Minibinder design against a bacterial acyl-CoA thioesterase

Target sequence: MNPHNIPPLSEFRYQTDLQIRFSDVDVLGHVNNTIYLSFYDTGKAWFFSNILDRAIEWSKVETVIANVDCCYIAPIFFGEKVVVHTRCEFISDRSFKLMQVIALKDSGEIKSACETVMVCFDPATQQSIPMPAHWRDALEKSMTK

Starting binder: SKIYDVRVNFTFYNKDDEILAEVTTEGEYEADTGRLYASASVAFRNLFGIRMTVQIVEILRES

All structures and binding changes described here were predicted by computer, not measured in the lab.

Variant 1. The mutation V54->Y, in the binder's fourth strand, was predicted to improve binding. V54 had paired its backbone with target V68 and packed against that residue. Tyrosine kept both interactions and reached target I65 as well, while binder Q55 gained contact with target A66. The larger ring probably covered more of this hydrophobic stretch of target strand than valine could. This variant became the parent.

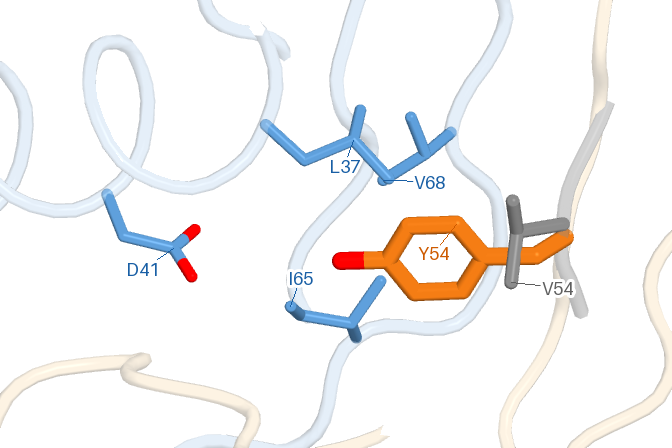
V54->Y beside target L37, D41, I65 and V68, with the old side chain in gray, the new one in orange and target residues in blue. The close-ups each come from a single predicted structure, whose polar contacts are dashed; the text goes by what most predictions agree on, which may be fewer bonds.

Variant 2. R51->E and M52->N, both in the fourth strand, together scored far below the parent. R51 had formed a salt bridge with target D69 and touched target M1, while M52 had rested on target L37 and paired its backbone with target C70. The model could not place the variant reliably. An acid facing D69 and a polar amide beside L37 could each have been harmful, and their effects were not separated. Both were discarded.

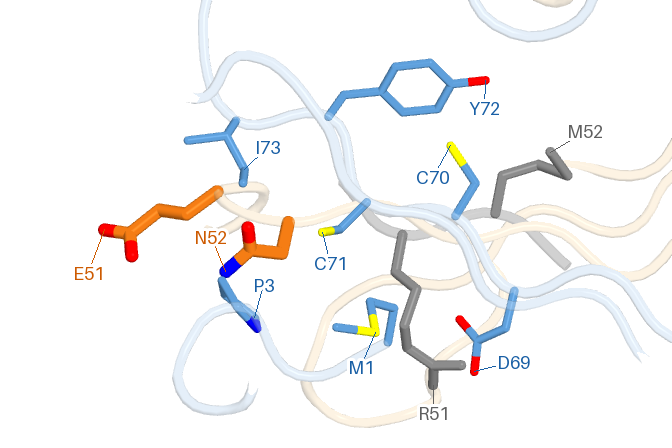
R51->E and M52->N near target M1, D69, C70 and Y72, with the variant laid onto the parent's pose.

Variant 3. With L47->T, in the loop before the fourth strand, the binder was predicted to bind more weakly. Leucine had lain against target N33 and Y72, whereas threonine made no consistent contact with the target. The shorter, more polar side chain apparently could not fill that space, and L47 was retained.

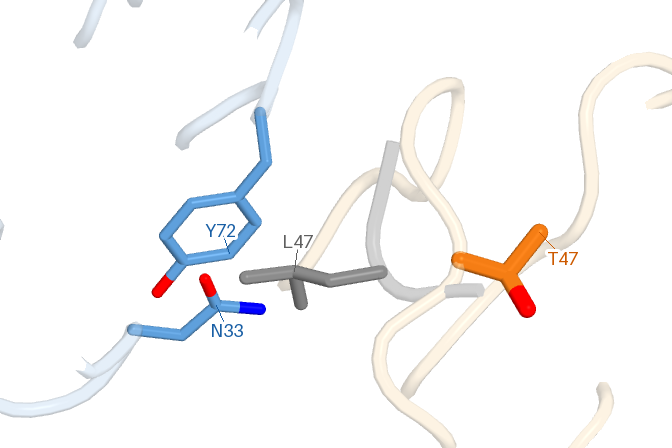
L47->T with target N33 and Y72.

Variant 4. Y54->F came out behind the parent in the prediction. Phenylalanine preserved the packing on target I65 and V68 and the backbone bond to V68, and it also touched target L37. The only chemical difference was the missing hydroxyl, for which no hydrogen bond to the target had been seen, so the contacts did not explain the result. Tyrosine stayed.

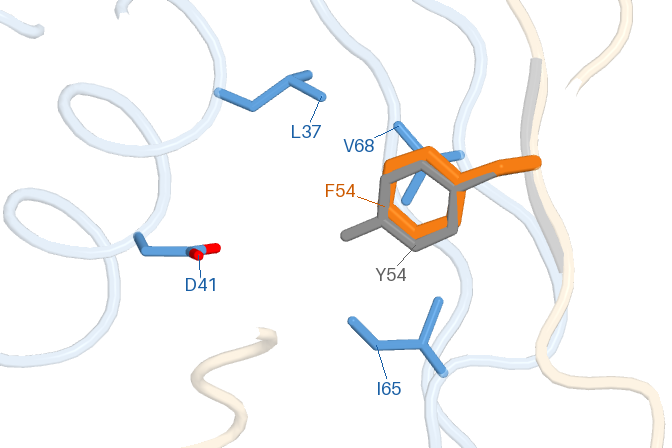
Y54->F among target L37, D41, I65 and V68.

Variant 5. F12->Y in the first strand, combined with L36->Q in the third, was computed to be unfavorable. Binder residue 12 only grazed target N33 with either ring. The backbone of L36 had hydrogen-bonded to target D41; glutamine instead packed on target I65 and bonded to its backbone. Meanwhile, binder Y4 lost a hydrogen bond to target E62, and binder Y54 and Q55 lost contact with target I65 and A66, respectively. Glutamine may have competed with Y54 for I65, though neither mutation was tested alone. The pair was dropped.

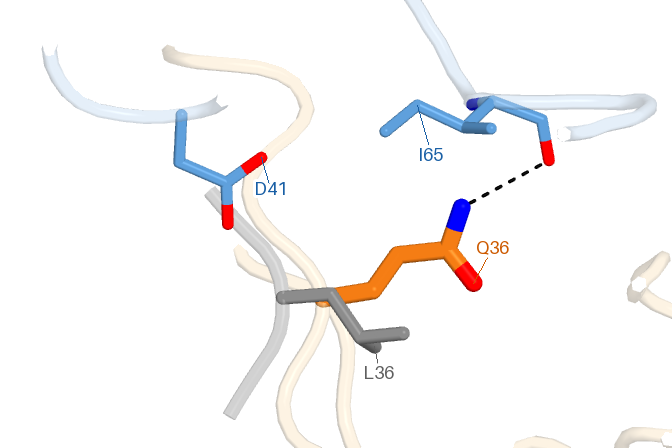
L36->Q with target D41 and I65.

Variant 6. The loop mutation F48->M left predicted binding about the same. Phenylalanine had packed against target H30, Y72, I73, A74 and P75. Methionine kept all of these except H30, and binder I50 picked up contact with Y72. A flexible hydrophobic side chain thus seemed able to cover this patch about as well as a ring. The parent kept F48.

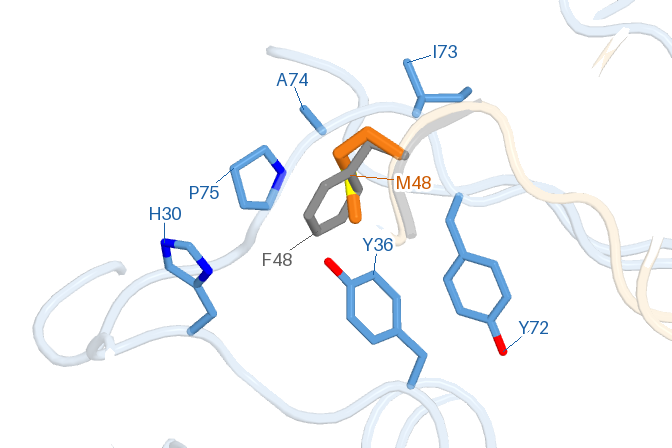
F48->M against target H30, Y72, I73, A74 and P75.

Variant 7. L36->F together with I59->M, in the fourth strand, was predicted to impair binding severely. F36 retained the backbone hydrogen bond to target D41 and added packing on target I65. M59 retained isoleucine's contacts with target F121 and Q126 and added target V64, and the backbone of binder A40 gained a bond to target N33. These gains offered no explanation for the large drop, which could not be assigned to either mutation. Neither was kept.

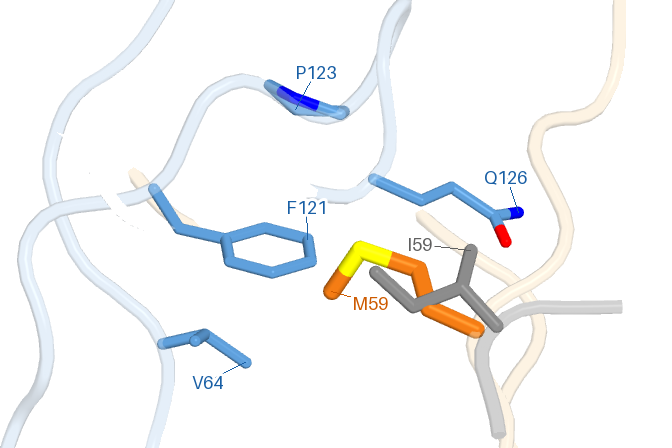
I59->M near target V64, F121, P123 and Q126.

Variant 8. Y29->E in the second strand and A31->P in the following loop came out far behind in the prediction. Y29 had packed along target T63, V64 and I65 and hydrogen-bonded to the backbone of T63 and I65. A31 had touched target E62 and paired its backbone with T63. Neither replacement held a stable contact, and the binder adopted a different pose. Glutamate lacks the ring's packing surface and proline has no backbone NH to donate, so either could have undone this anchor. The parent was unchanged.

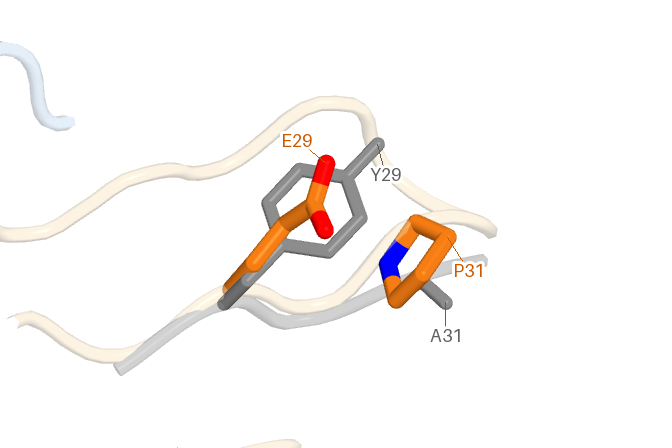
Y29->E and A31->P, with the parent laid onto the new pose and no target residue close enough to draw.

Variant 9. The binder carrying R35->Q, in the third strand, was predicted to bind more tightly. In the parent, arginine had only brushed target D41 and A45, forming no salt bridge despite the nearby acid. Glutamine packed on D41 and hydrogen-bonded to its backbone, and the backbone of binder A40 gained a bond to target N33. The shorter, neutral amide seemed to fit this target helix better than a long charged side chain. This variant became the new parent.

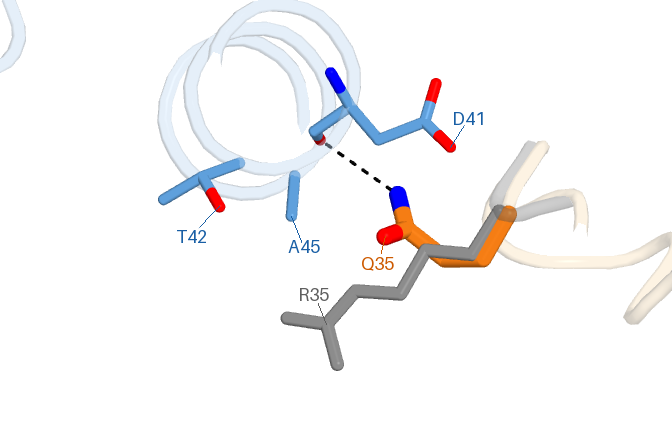
R35->Q beside target D41, T42 and A45.

Variant 10. I50->T with Y54->V, both in the fourth strand, scored below the parent. Threonine maintained the backbone pairing of I50 with target Y72. Valine at 54 held on to target V68 but gave up target L37 and I65. Packing was also lost between binder Q55 and target A66 and N67, and between binder I56 and target V64. Reversing the mutation of variant 1 was a plausible cause, although I50->T may have contributed. Both were discarded.

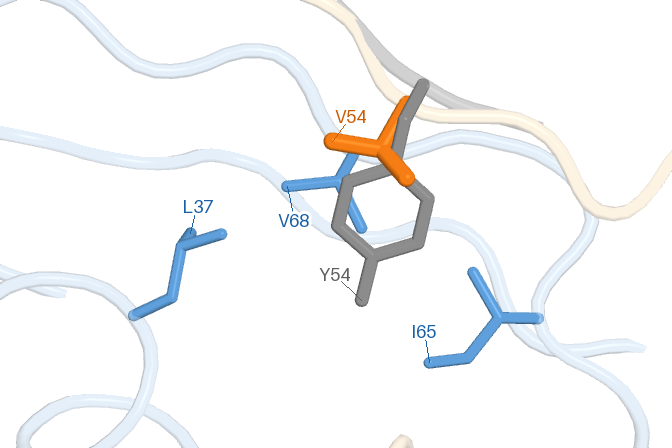
Y54->V with target L37, I65 and V68.

Variant 11. G49->V, at the start of the fourth strand, was computed to be strongly unfavorable. Glycine had made a backbone hydrogen bond with target Y72, and valine merely packed against that residue. Binder M52 gained contact with Y72, but binder L47 came away from target N33 and Y72, and binder A40 lost its bond to N33. A branched side chain probably could not accommodate the close approach or backbone shape that glycine allowed. G49 was retained.

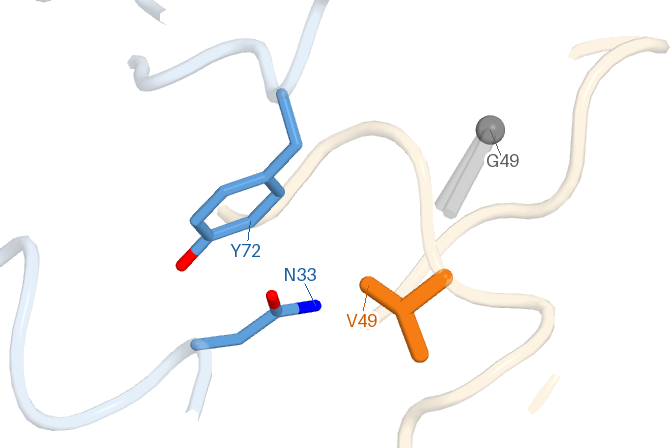
G49->V near target N33 and Y72, with the parent laid onto the new pose.

Variant 12. With R51->Y, the binder was predicted to bind far more weakly. Arginine had supplied the salt bridge to target D69 and contact with target M1, and with tyrosine no dependable binding pose emerged. Since this was the only mutation, it showed that replacing R51 could be enough to upset the modelled complex, most likely through loss of the charge pair. The parent kept arginine.

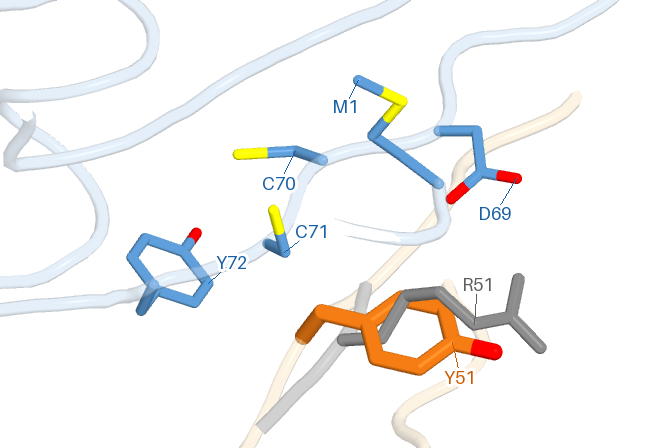
R51->Y near target M1, D69, C70 and Y72, with the variant laid onto the parent's pose.

Variant 13. The combination of F48->Y and R51->I also scored far below the parent. F48 had covered target H30 and the stretch from Y72 to P75, and R51 had paired with target D69, but the variant's placement was too uncertain to assign new contacts. Isoleucine cannot form a salt bridge, which made it the likelier cause in light of variant 12, though this pair alone could not establish that. Neither mutation was carried forward.

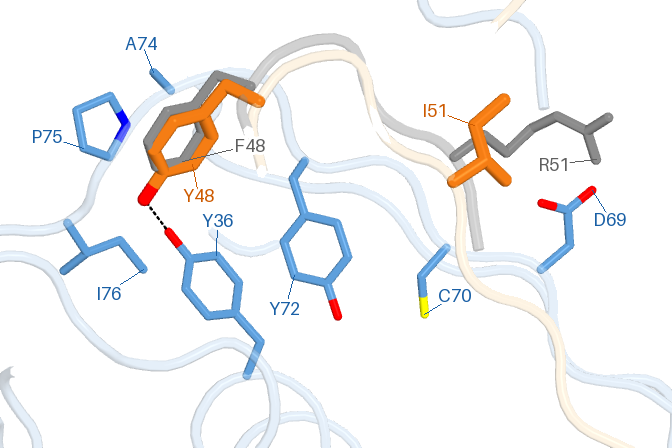
F48->Y and R51->I near target D69, Y72, A74 and P75.

Variant 14. The loop mutation F44->Y, paired with Y54->V, was predicted to impair binding. Binder residue 44 had no lasting target contact before or after. Valine at 54 again kept target V68 while losing target L37 and I65. Binder L36 also lost its backbone bond to target D41, and binder Q55 its contact with target A66. As in variant 10, the missing ring at 54 was the simplest interpretation, and the pair was dropped.

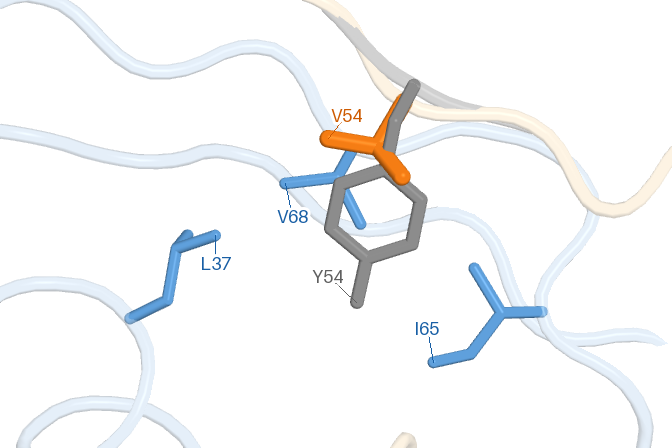
Y54->V beside target L37, I65 and V68.

Variant 15. Two loop mutations, D32->G and A43->K, together came out ahead in the prediction. D32 had made only glancing contact with target V61 and E62, whereas glycine formed a backbone hydrogen bond to E62. Removing an acid near that glutamate may have relieved repulsion and let the loop settle closer. Binder residue 43 made no regular target contact as alanine or lysine, but both mutations made the binder's net charge more positive, and neither could be credited alone. Both passed into the new parent.

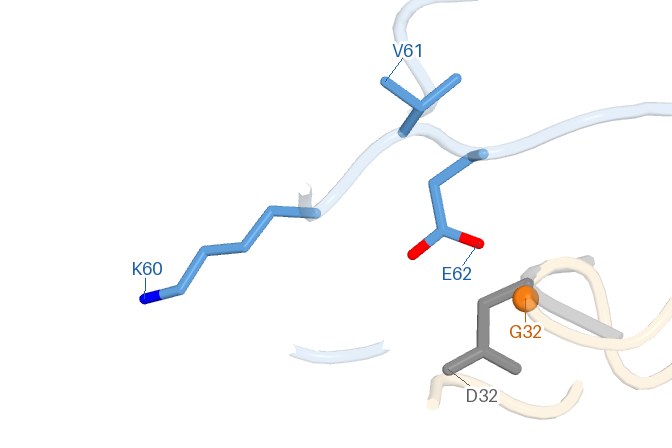
D32->G with target K60, V61 and E62.

Variant 16. S41->N and V42->H, neighbors in a binder loop, scored about level with the parent. S41 had lightly touched target N32, N33 and T34, and the backbone of V42 had hydrogen-bonded to N33. Neither new residue stayed in contact with the target, which suggested that these interactions contributed little. The parent was kept.

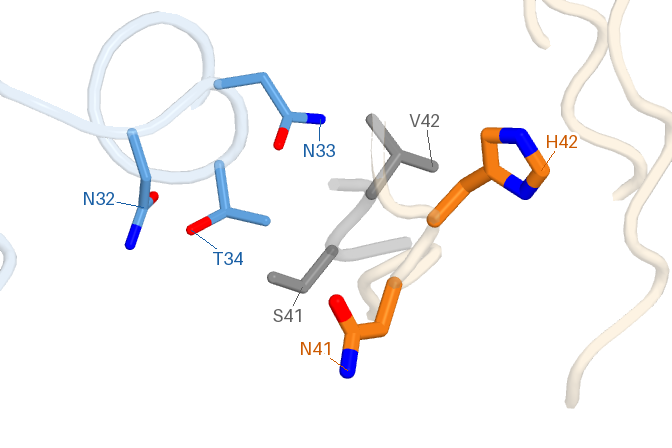
S41->N and V42->H near target N32, N33 and T34.

Variant 17. G49->V, now made in the parent carrying G32 and K43, was predicted to weaken binding. As in variant 11, side-chain packing replaced the backbone bond to target Y72, binder L47 lost target N33 and Y72, and binder A40 lost N33. A new backbone bond between binder I56 and target I65 evidently did not compensate. The predicted penalty was milder this time, but it again favored glycine, which stayed.

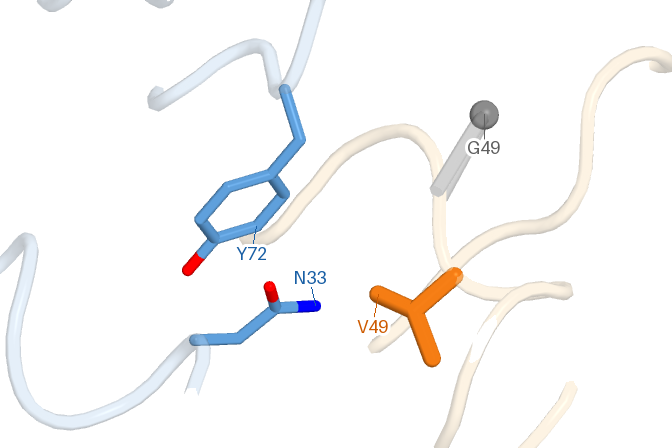
G49->V with target N33 and Y72, the parent being laid onto the new pose.

Variant 18. Y54->F, repeated in the current parent, was computed to be unfavorable. Both rings packed on target L37, I65 and V68 and kept the backbone bond to V68, so the contacts again gave no reason for the difference. The agreement with variant 4 suggested that the hydroxyl mattered to the prediction in some less direct way. Y54 was retained.

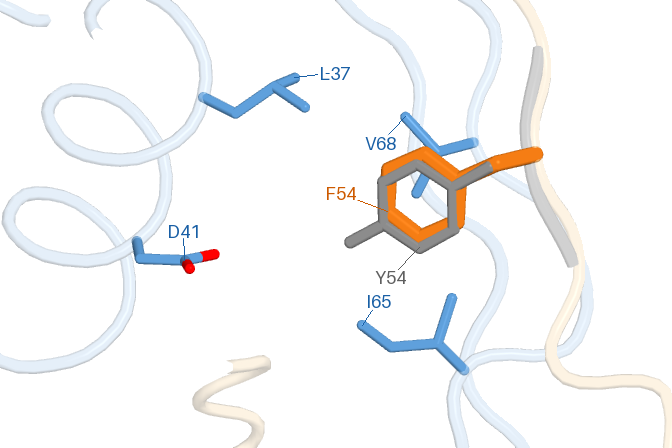
Y54->F beside target L37, D41, I65 and V68.

Variant 19. F48->Y on its own made essentially no difference to predicted binding. Tyrosine kept the packing on target Y72, I73, A74 and P75, and exchanged packing on target H30 for a hydrogen bond to it. This tolerance, although seen in a later parent, pointed further to R51->I as the problem in variant 13. The parent kept phenylalanine.

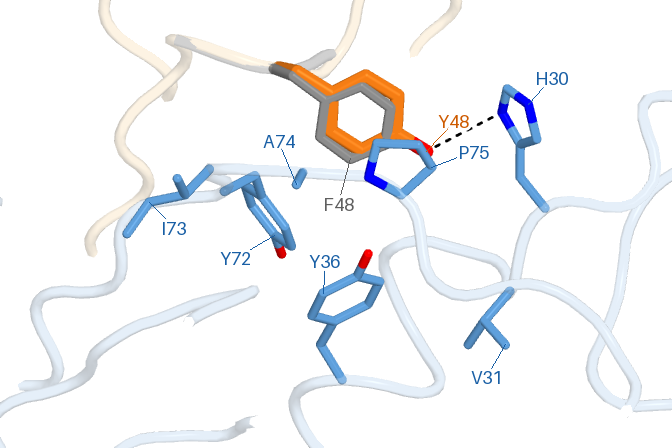
F48->Y against target H30, Y72, I73, A74 and P75.

The best design was variant 15, carrying D32->G, R35->Q, A43->K and V54->Y. It came out far ahead of the starting binder in the prediction, and its interface was modelled with confidence.

Final binder: SKIYDVRVNFTFYNKDDEILAEVTTEGEYEAGTGQLYASASVKFRNLFGIRMTYQIVEILRES

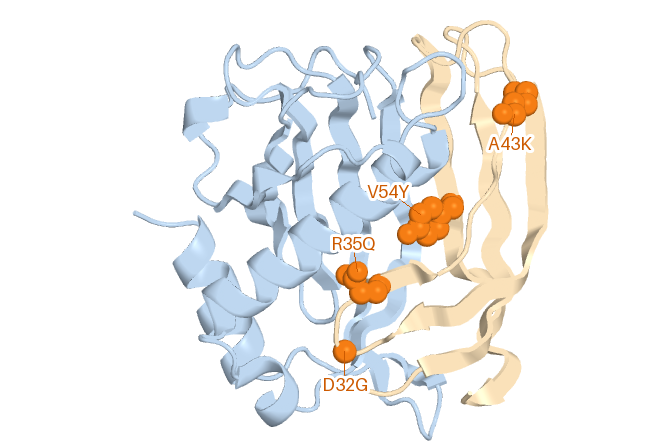
The whole final complex, with the target in pale blue, the binder in pale orange and the side chains that differ from the start as orange spheres.

Overall, the predictions favored a binder whose fourth strand paired its backbone with target V68, C70 and Y72. Along that strand, they favored glycine at 49, arginine at 51 opposite target D69, and tyrosine at 54 over target L37, I65 and V68. Valine at 49, valine or phenylalanine at 54, and every variant lacking R51 were predicted to bind more weakly. In the preceding loop, leucine was preferred to threonine at 47, against target N33 and Y72. Position 48 accepted phenylalanine, methionine or tyrosine, all large enough to cover target Y72 to P75.

Elsewhere, the predictions favored keeping binder Y29 and A31 against target E62 to I65, and glutamine over arginine at 35 beside target D41. Glycine at 32, near target E62, was favored in combination with lysine at 43. Binder L36, M52 and I59 were changed only in unfavorable pairs, so their individual requirements remained unresolved, while positions 41 and 42 appeared tolerant. The main things to avoid, according to the predictions, were removing the positive charge facing target D69, disturbing the backbone bonds to target T63 and Y72, and shrinking the side chains that covered the hydrophobic patches.